The target is a UspA domain-containing protein from Streptosporangiaceae, possibly a single domain of it: MTEPRRIVIGYDGSDFSMQALDWAMDEAELRKLSLTLTHAWRWPYGESDDGAKLHLRKAAEHVLHHGADCARACSTIVDVATDLHEGSAAQRLVELSADAELVVVGSRGLSAPARSVIGSVTAAVAARARSPVIIVRGAGPLPVPLHPGPVVVGLKNTTADEVLDFAFHEAALRRLRLRVIHAGYPRLLTWGVAMASLPDPDDSRRACQERLNERLAPWQEKYPEVPVDAAVTMSAPKEALGAAAAKATLIVAGTGRTARRTGRLGVITRSLVRHASCPVAVVAPLEGAEPC

The starting design is a helical minibinder of 82 residues: DIEEIAERLYEAVEERDAEAFREAASELRRALKESGGIPESIRERVLEGIRRAASHPPSFPEELEEASRAIFSLLIFLRRRR

A model of the two together, with the target as the first chain:
């Protein structure tokens, strides 16, 4: 039998990583997959004191074992494994992502500055991971609302099919509606471009809506149980997605084609990761056609 | 309601409210003794977290973080049990 891929969660014992762990347990249960908790630690003082280094390593093990014990006690997951790494958390998460079903991280960790909106580990993993990444943030001590909203996906003409497949799959697993927001024909141009050169807005909107409906048809056939609300927006995509996130269970976006090579997410996706009020799934195109 | 008590204790720890902590900790100790079905690992970690956070005046940030994690694990468990 081939072993299924695992869900990987970055865990450092912070409230942010505890919220992420709660979400990762849901994902593992819904998908019937195993969970791996990974924790990174680092000896910052050089090589002069192996006894103190051992104590720091044991403290890191304690944090990791707490998270694993929580997952085993709170879930039906058959196999919960641990990964203790000396070094960079971001590097280890990217390495593990190559064989992971998905990676789950919190918005920040214990060492993030208080003013920081997003941790440096989370930003690096979101851009460079080789699997989908879910960035989890909560509004309070109870991470799950009583009446969950839809899965939202942001779509452009250039968005990879893998983004749609992930969004439909999540909506199906969770028995939620899918709301598709497509940035249609732009209504706003720079001051130097005449608006009179644009086609009739109503005809353009209708044509974009028809193309959107055609694009979605294969997934609606694959996931007939998922109710879909798909609309071409005349608003800027960033504003439309931000407003939609306020009522969403999860928002799904693509990394942009160059993110893994450059270490930088596309502008819209980066804004969602930094500011969205719900968890954000970031999905890269499949390897083989990768620009990096 | 044990979930309600745990939520109040979590808030007391986050707000560093010593009086609210003392009251909610006492209530939670009693509720944990009386309730069944709480995994022993979660029960032990919550009780130890309460003890350590209470025994160091002023409480150190590390002890507060450990207590917070233990209570959050209890809240996760209670939510999933529903």
């Amino acid at each position: 039998m081939t072993e299924p891929r695992r869900i990987v969660i970055g865990y450092d014992g912070s409230d942010f990583s505890m919220q992420a762990l709660d979400w990762a347990m849901d994902e593992a249960e819904l998908r019937k997959l195993s969970l791996t908790l990974t924790h990174a630690w680092r000896w910052p003082y050089g090589e002069s004191d192996d006894g103190a280094k051992l104590h720091l390593r044991k403290a890191a093990e304690h944090v990791l074992h707490h998270g694993a014990d929580c997952a085993r006690a709170c879930s039906t997951i058959v196999d919960v494994a641990t990964d203790l790494h000396e070094g960079s958390a971001a590097q280890r998460l990217v390495e593990l992502s190559a064989d992971a079903e998905l990676v789950v991280v919190g918005s920040r960790g214990l060492s993030a500055p208080a003013r920081s909106v997003i941790g440096s580990v989370t930003a690096a993993v979101a851009a460079r991971a080789r699997s989908p990444v879910i960035i989890v943030r909560g509004a309070g001590p109870l991470p799950v609302p009583l009446h969950p909203g839809p899965v939202v996906v942001g779509l452009k003409n250039t968005t990879a099919d893998e983004v749609l497949d992930f969004a439909f799959h999540e909506a199906a697993l969770r028995r939620l509606r899918l709301r598709v927001i497509h940035a249609g024909y732009p209504r706003l141009l720079t001051w130097g471009v005449a608006m009179a050169s644009l086609p009739d807005p109503d005809d353009s909107r209708r044509a974009c809506q028809e193309r959107l409906n055609e694009r979605l048809a294969p997934w609606q056939e694959k996931y007939p149980e998922v109710p879909v609300d798909a609309a071409v927006t005349m608003s800027a995509p960033k504003e439309a997605l931000g407003a939609a996130a306020a009522k969403a269970t999860l928002i799904v976006a693509g990394t942009g084609r160059t993110a893994r090579r450059t270490g930088r997410l596309g502008v819209i996706t980066r804004s969602l990761v930094r500011h969205a009020s719900c968890p954000v799934a970031v999905v890269a195109p499949l390897e083989g056609a990768e620009p990096c | 309601d044990i979930e309600e008590i745990a939520e109040r204790l979590y808030e007391a720890v986050e707000e560093r409210d010593a009086e609210a902590f003392r009251e909610a900790a006492s209530e939670l100790r009693r509720a944990l003794k009386e309730s069944g079905g709480i995994p022993e690992s979660i029960r032990e970690r919550v009780l130890e977290g309460i003890r350590r956070a209470a025994s160091h005046p002023p409480s150190f940030p590390e002890e507060l973080e450990e207590a917070s994690r233990a209570i959050f694990s209890l809240l996760i468990f209670l939510r999933r049990r529903r």

The site on the target combines an acidic stretch (Asp15, Asp22, Asp26 and Glu29), a neighboring helical surface (His66, Asp69, Cys70, Ala73 and Cys74) and a nonpolar loop (Pro141, Leu142 and Pro143). The binder lays its fourth helix across this site, with its first helix beside the target's Asp15 and loop, and its third beside the target's Asp69 and Ala73. All structures and binding effects described here are computed, and only experiments could confirm them.

## Candidate 1: P39Y and R79W

P39Y replaces a binder loop proline that rests on the target's Ala73, and R79W replaces a fourth-helix arginine that forms a salt bridge with the target's Asp22. Predicted binding is far weaker, so the starting design remains the current lead. No reliable bound arrangement emerges. Lost charge pairing or the bulk of either aromatic ring could be responsible.

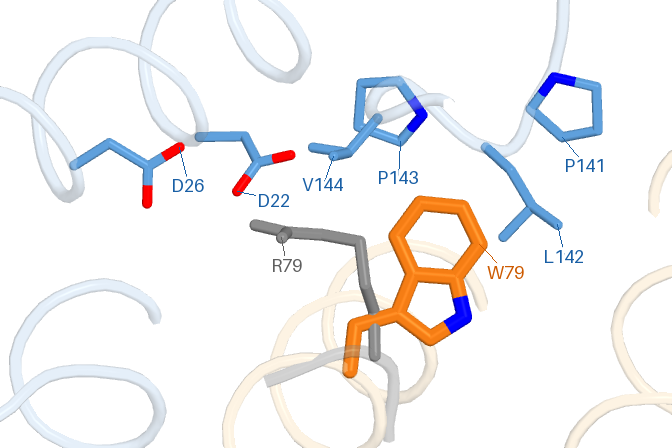
R79W laid onto the earlier design's pose near target Asp22, Asp26 and Pro143, with the old side chain gray, the new one orange and target residues blue. Here and below, any dashes link polar atoms that lie close in one sampled model; the text follows the consensus of the predictions, so the two can differ.

## Candidate 2: Y10H and F72Y

In the binder's first helix, Tyr10 hydrogen-bonds to the target's Asp15 and touches Pro141. In its fourth, Phe72 lies against the target's Met18, Gln19, Pro141 and Pro143. With Y10H and F72Y, the candidate is a better predicted binder and becomes the current lead.

His10 keeps the bond to Asp15 and touches Leu142. Tyr72 retains much of the old packing, adds Asp15 and Leu142, and hydrogen-bonds to the backbone of Pro141. A closer fit to the loop may help, though neither change can be credited alone.

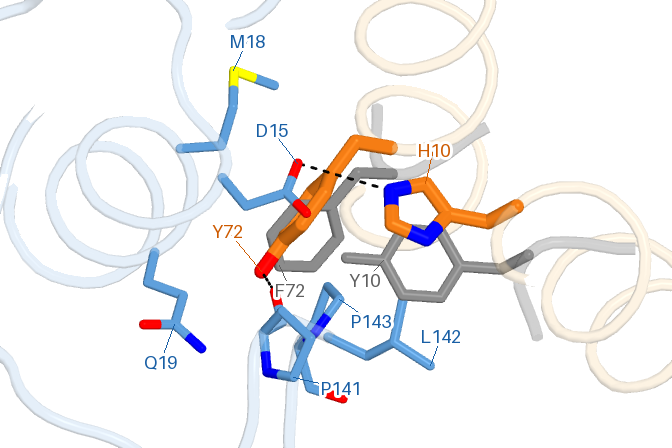
F72Y and Y10H beside target Asp15, Met18, Gln19 and Pro141 to Pro143.

## Candidate 3: A70S and Y72M

A70S alters a fourth-helix alanine that grazes the target's His66, while Y72M removes the ring lying between the target's Met18 and loop. Predicted binding is essentially unchanged, and neither change is kept.

Ser70 stays at the edge of the interface. Met72 touches the target's Asp15, Met18 and Pro141 without the backbone hydrogen bond, and the binder's Ser68 gains a bond to Asp15. A long nonpolar side chain can apparently stand in for the ring, at least in this pairing.

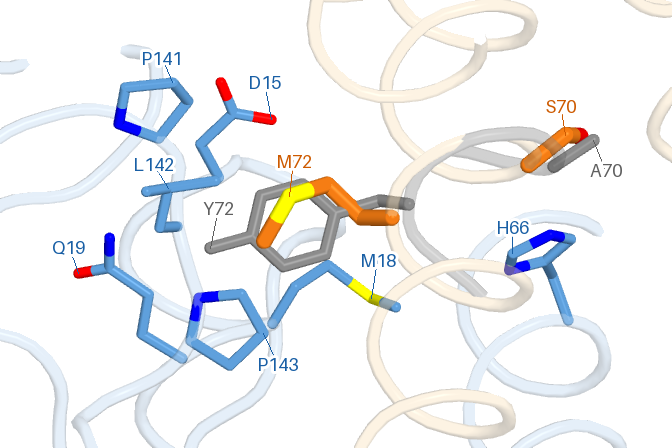
Y72M and A70S with target Asp15, Met18, His66 and Pro141 to Pro143.

## Candidate 4: S41W

Ser41, in the binder's third helix, only brushes the target's Ala73, and S41W puts a large ring there. The predicted effect is negative, so serine stays.

Trp41 reaches the target's Asp69, Cys70 and Ala73, and some contacts appear elsewhere, but the binder's Ile42 loses its hold on Ala73. The ring may displace a neighbor that already fits well, a reminder that added contact need not improve a design.

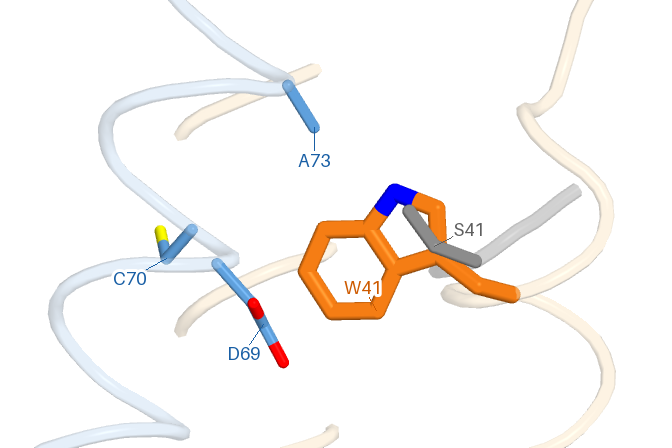
S41W next to target Asp69, Cys70 and Ala73.

## Candidate 5: L75S

L75S puts a small polar residue in place of a fourth-helix leucine that leans on the target's Pro143. This candidate is a much poorer predicted binder and is set aside. Its placement on the target is uncertain. The likely cause is the loss of hydrophobic cover for the loop, which serine is too short and polar to supply.

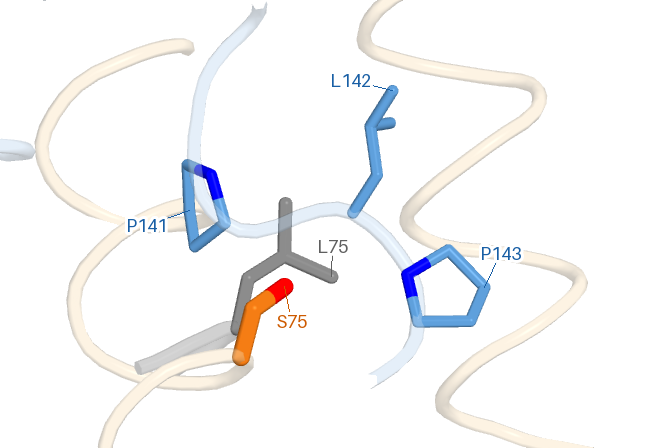
L75S beside target Pro141, Leu142 and Pro143.

## Candidate 6: H56F, R69S, Y72F and I76L

H56F affects a binder loop residue with no lasting target contact. R69S, Y72F and I76L all fall in the fourth helix, where Arg69 meets the target's Gly13 and His66, Tyr72 its Asp15, Met18 and loop, and Ile76 its Asp22 and Cys74. Together they make predicted binding far weaker, and the current lead stands.

No dependable complex is available to interpret. Disturbing several residues along the main contact helix plausibly spoils its fit, but the share of each is unknown.

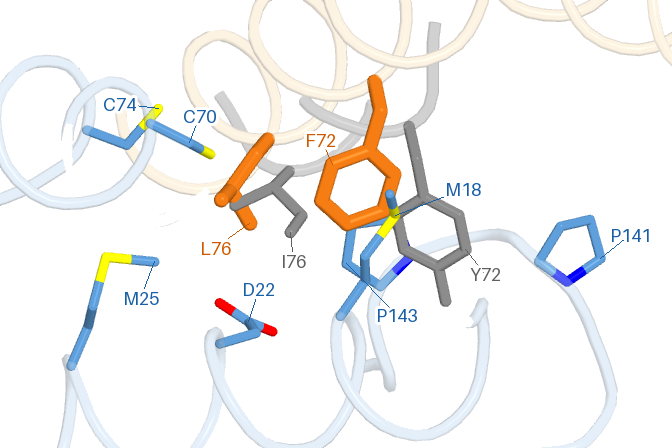
Y72F and I76L among target Met18, Asp22, Cys74, Pro141 and Pro143.

## Candidate 7: E62L

The binder's Glu62 belongs to the fourth helix but has no steady partner on the target. With E62L, predicted binding stays about level, and glutamate is retained. Leucine finds no partner either, which suggests that hydrophobicity adds little where it cannot be buried against the target.

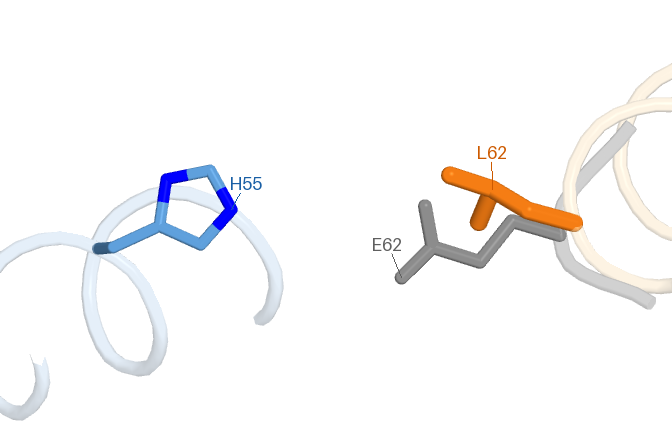
E62L with target His55.

## Candidate 8: E7R

E7R reverses the charge of a first-helix residue that lies against the target's Leu142. Predicted binding is stronger, and the change enters the current lead.

Arg7 only skims the target's Pro141, Leu142 and Pro143. Elsewhere, the binder's Ser68 hydrogen-bonds to target Asp15, and its Tyr72 reaches target Gln19. The arginine's own contacts hardly explain the gain, but a more positive binder may suit this acidic site.

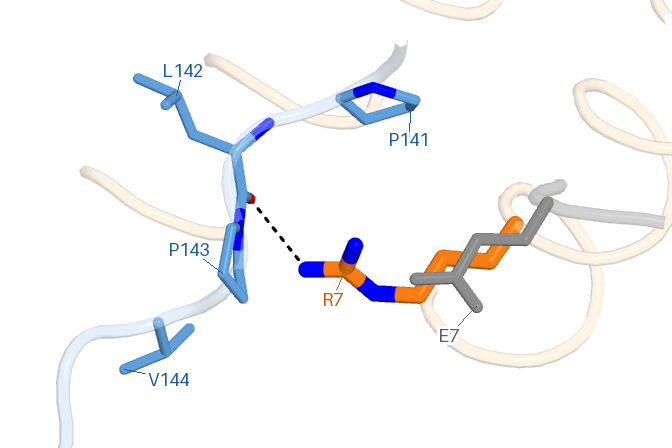
E7R near the target's Pro141 to Val144.

## Candidate 9: I42A and R45L

Both I42A and R45L lie in the binder's third helix. Ile42 sits against the target's Ala73, while Arg45 touches its His66 and pairs with its Asp69. The predicted effect is strongly negative, and both are dropped.

The candidate cannot be placed on the target with confidence. Alanine has less reach and leucine cannot form a salt bridge, so the pair probably loosens this side of the interface, although either change could dominate.

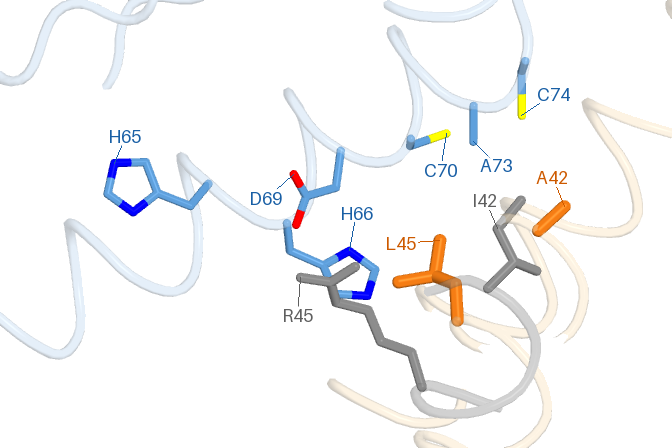
R45L and I42A facing target His66, Asp69, Cys70 and Ala73.

## Candidate 10: Y72V and L75Y

In the current lead, Tyr72 contacts the target's Asp15, Met18, Gln19 and Pro141 and bonds to the backbone of Gly140, while Leu75 touches Pro141. Y72V and L75Y shrink the former and enlarge the latter. The result is a poorer predicted binder, which is not carried forward.

Val72 touches the target's Met18, Leu142 and Pro143, and Tyr75 meets Leu142. The backbone bond disappears, as do the links from binder Ser68, Ile76 and Arg79 to target Asp15, Asp22 and Asp26, respectively. Moving the bulk along the helix may draw it away from the acidic stretch.

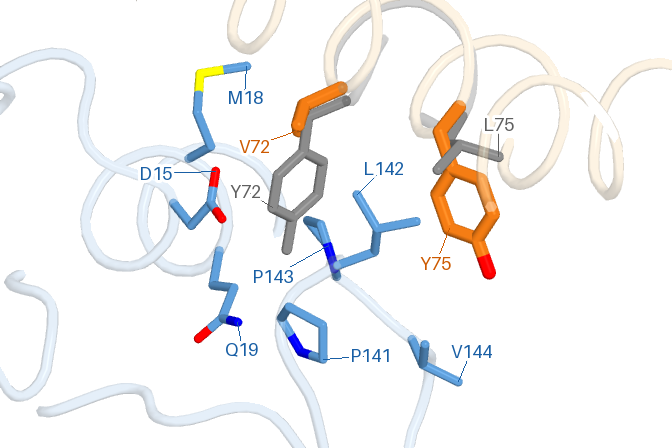
Y72V and L75Y with target Asp15, Met18, Gln19 and Pro141 to Val144.

## Candidate 11: S55A

S55A removes a hydroxyl from a third-helix residue that makes no persistent contact with the target. The predicted effect is neutral, and serine is kept. Alanine also stays clear of the target, presumably leaving the interface undisturbed.

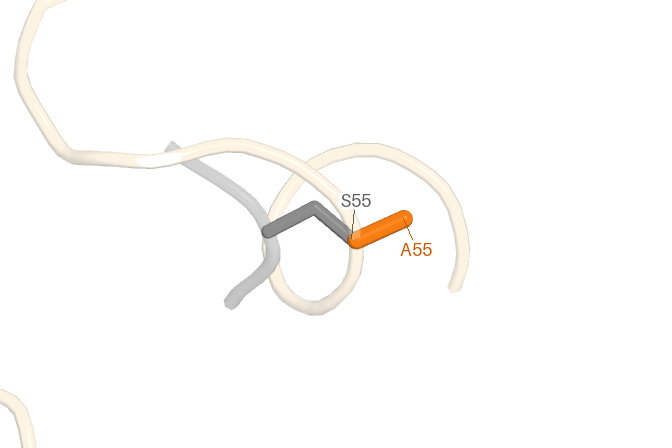
S55A, with no target residue close enough to be drawn.

## Candidate 12: L75V

L75V shortens the binder leucine resting on the target's Pro141 while keeping it nonpolar. Predicted binding is much weaker, so the current lead keeps leucine.

Val75 touches the target's Pro143 instead. The binder's Arg79 also meets Pro143 and loses its salt bridges to target Asp22 and Asp26. Taken with L75S, this suggests that position 75 needs leucine's reach and shape as well as its hydrophobicity. Valine is also less favorable in a helix.

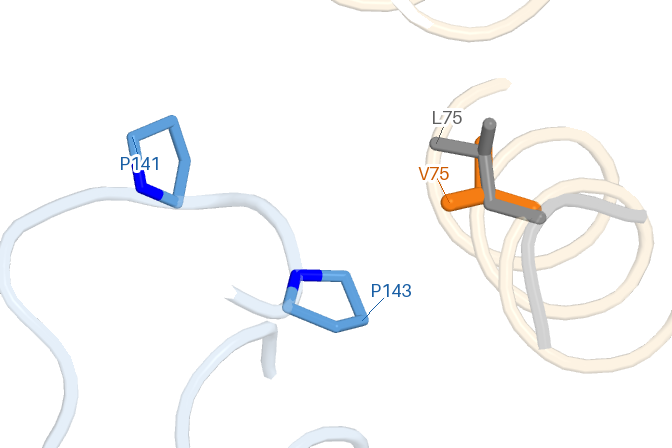
L75V beside target Pro141 and Pro143.

## Candidate 13: E14R

Glu14, in the binder's first helix, sits close to the target's Asp15, which carries the same charge. E14R has a positive predicted effect and joins the current lead. Arg14 forms a salt bridge with Asp15, so the likely explanation is that a repulsion has become an attraction.

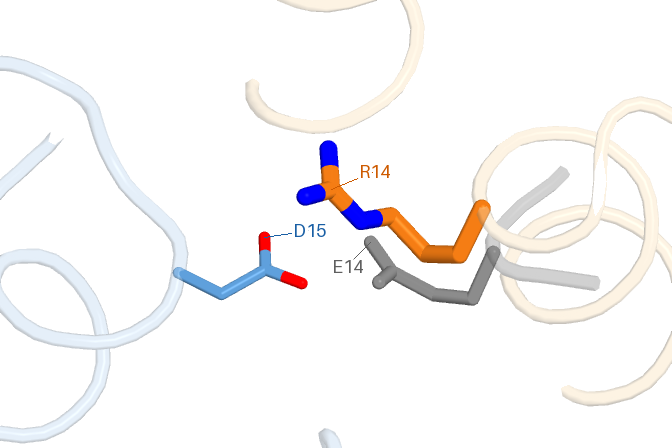
E14R next to target Asp15.

## Candidate 14: I50V, R52K, F60N and I71V

I50V and R52K lie in the binder's third helix, F60N in a loop and I71V in the fourth helix. None of the original residues has a steady target contact. The combination is a better predicted binder, and all four changes are carried forward.

The new residues do not engage the target either. The binder's Ser73 gains a hydrogen bond to target His66, while its Ser68 loses the one to Asp15. These contacts leave the gain largely unexplained, though a small adjustment in the binder's own packing is possible.

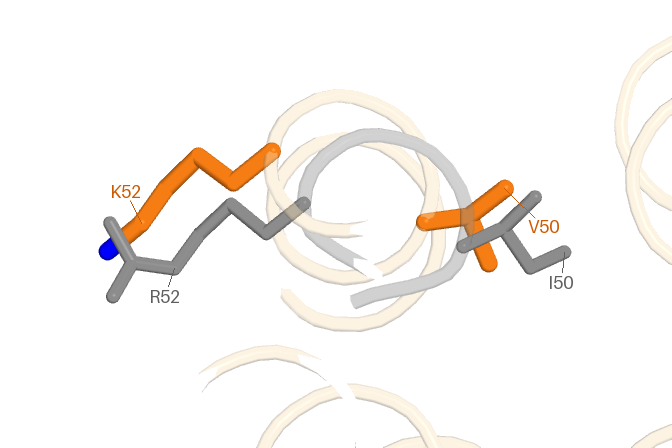
I50V and R52K, with no target residue near enough to appear.

## Candidate 15: I76M

The binder's Ile76 nestles against the target's Asp22 and Cys74, and I76M makes it longer and more flexible. Predicted binding becomes far weaker, and isoleucine stays.

Met76 spreads over the target's Met18, Asp22, Met25 and Cys70. Meanwhile, binder Pro39, Ser73 and Leu75 lose their links to target Ala73, His66 and Leu142, respectively. A longer side chain at this central position may prevent the surrounding residues from seating properly.

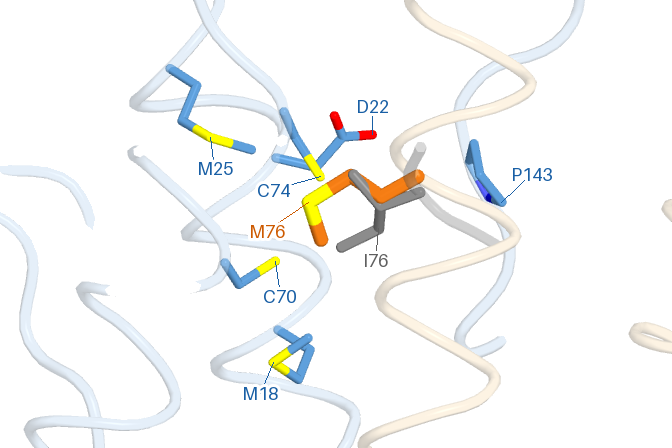
I76M among target Met18, Asp22, Met25, Cys70 and Cys74.

## Candidate 16: L75F and R80V

L75F enlarges the binder leucine that now touches the target's Leu142. R80V removes a fourth-helix arginine that pairs with the target's Asp22, Asp26 and Glu29, lies on Met25 and bonds to the backbone of Cys74. This is a far poorer predicted binder, and the current lead is unchanged.

No convincing bound position is found. Losing the arginine's network is a plausible cause, but position 75 is also sensitive, and the two effects cannot be separated.

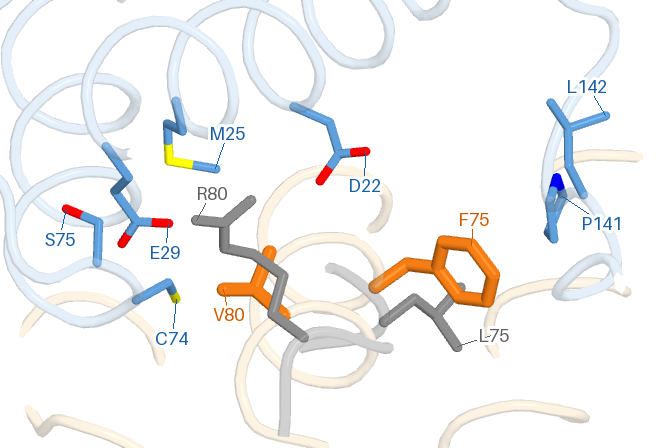
R80V and L75F with target Asp22, Met25, Glu29, Cys74 and Leu142.

## Candidate 17: A70S

A70S now appears alone, at the binder alanine that lightly touches the target's His66. Predicted binding is about the same, so alanine remains.

Ser70 makes equally faint contact. Binder Glu66 and Arg69 pick up packing against target His62 and Met18, respectively, while binder Ser73 loses its bond to His66. These shifts may offset one another.

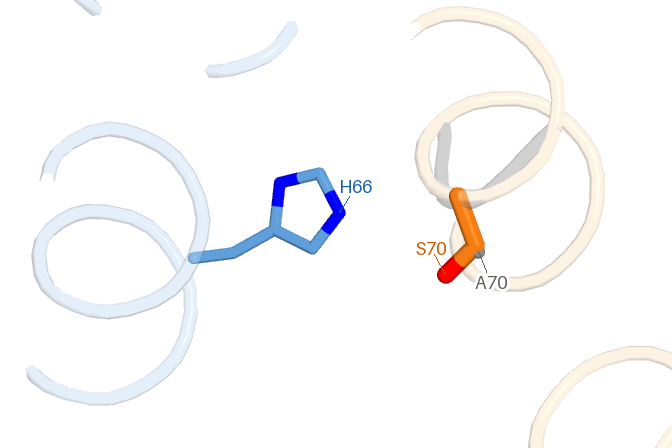
A70S beside target His66.

## The resulting design and what the target favors

The best design overall is candidate 14: DIEEIARRLHEAVRERDAEAFREAASELRRALKESGGIPESIRERVLEGVRKAASHPPSNPEELEEASRAVYSLLIFLRRRR

It carries E7R, Y10H, E14R, I50V, R52K, F60N, I71V and F72Y. It is a far better predicted binder than the starting design, and its interface is modelled with confidence.

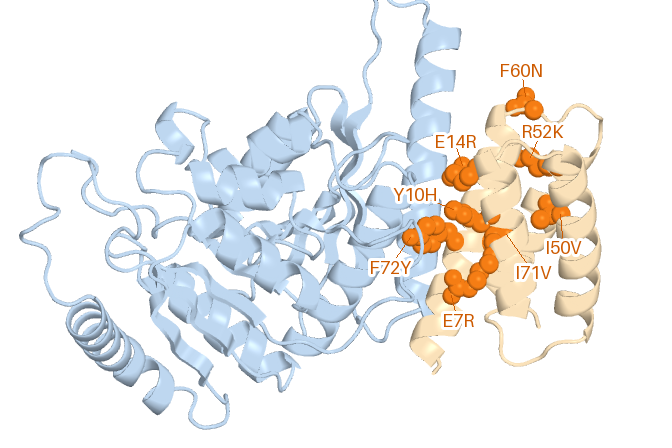
The whole final complex, with the target pale blue, the binder pale orange and side chains that differ from the start as orange spheres.

The predictions favor a binder whose fourth helix has a closely fitted, largely nonpolar center. Position 72 suits a large side chain between the target's Met18 and Pro141, with tyrosine retained and methionine apparently tolerated. Position 75 favors leucine against the target's loop, and position 76 favors isoleucine against its Asp22 and Cys74.

Around that center, the predictions favor positive charge. Binder Arg79 and Arg80 face the target's cluster of Asp22, Asp26 and Glu29, Arg45 pairs with target Asp69, and Arg14 pairs with target Asp15, to which binder His10 also hydrogen-bonds. Arginine is preferred to glutamate at position 7 even without a salt bridge. On the flank, binder Pro39 and Ile42 provide nonpolar cover for the target's Ala73.

The predictions argue against glutamate beside the target's Asp15, and against serine or valine at binder position 75, methionine at 76 or tryptophan at 41. The binder's arginines at 45, 69, 79 and 80 are also best preserved: each is replaced only alongside other changes, but every such candidate has far weaker predicted binding.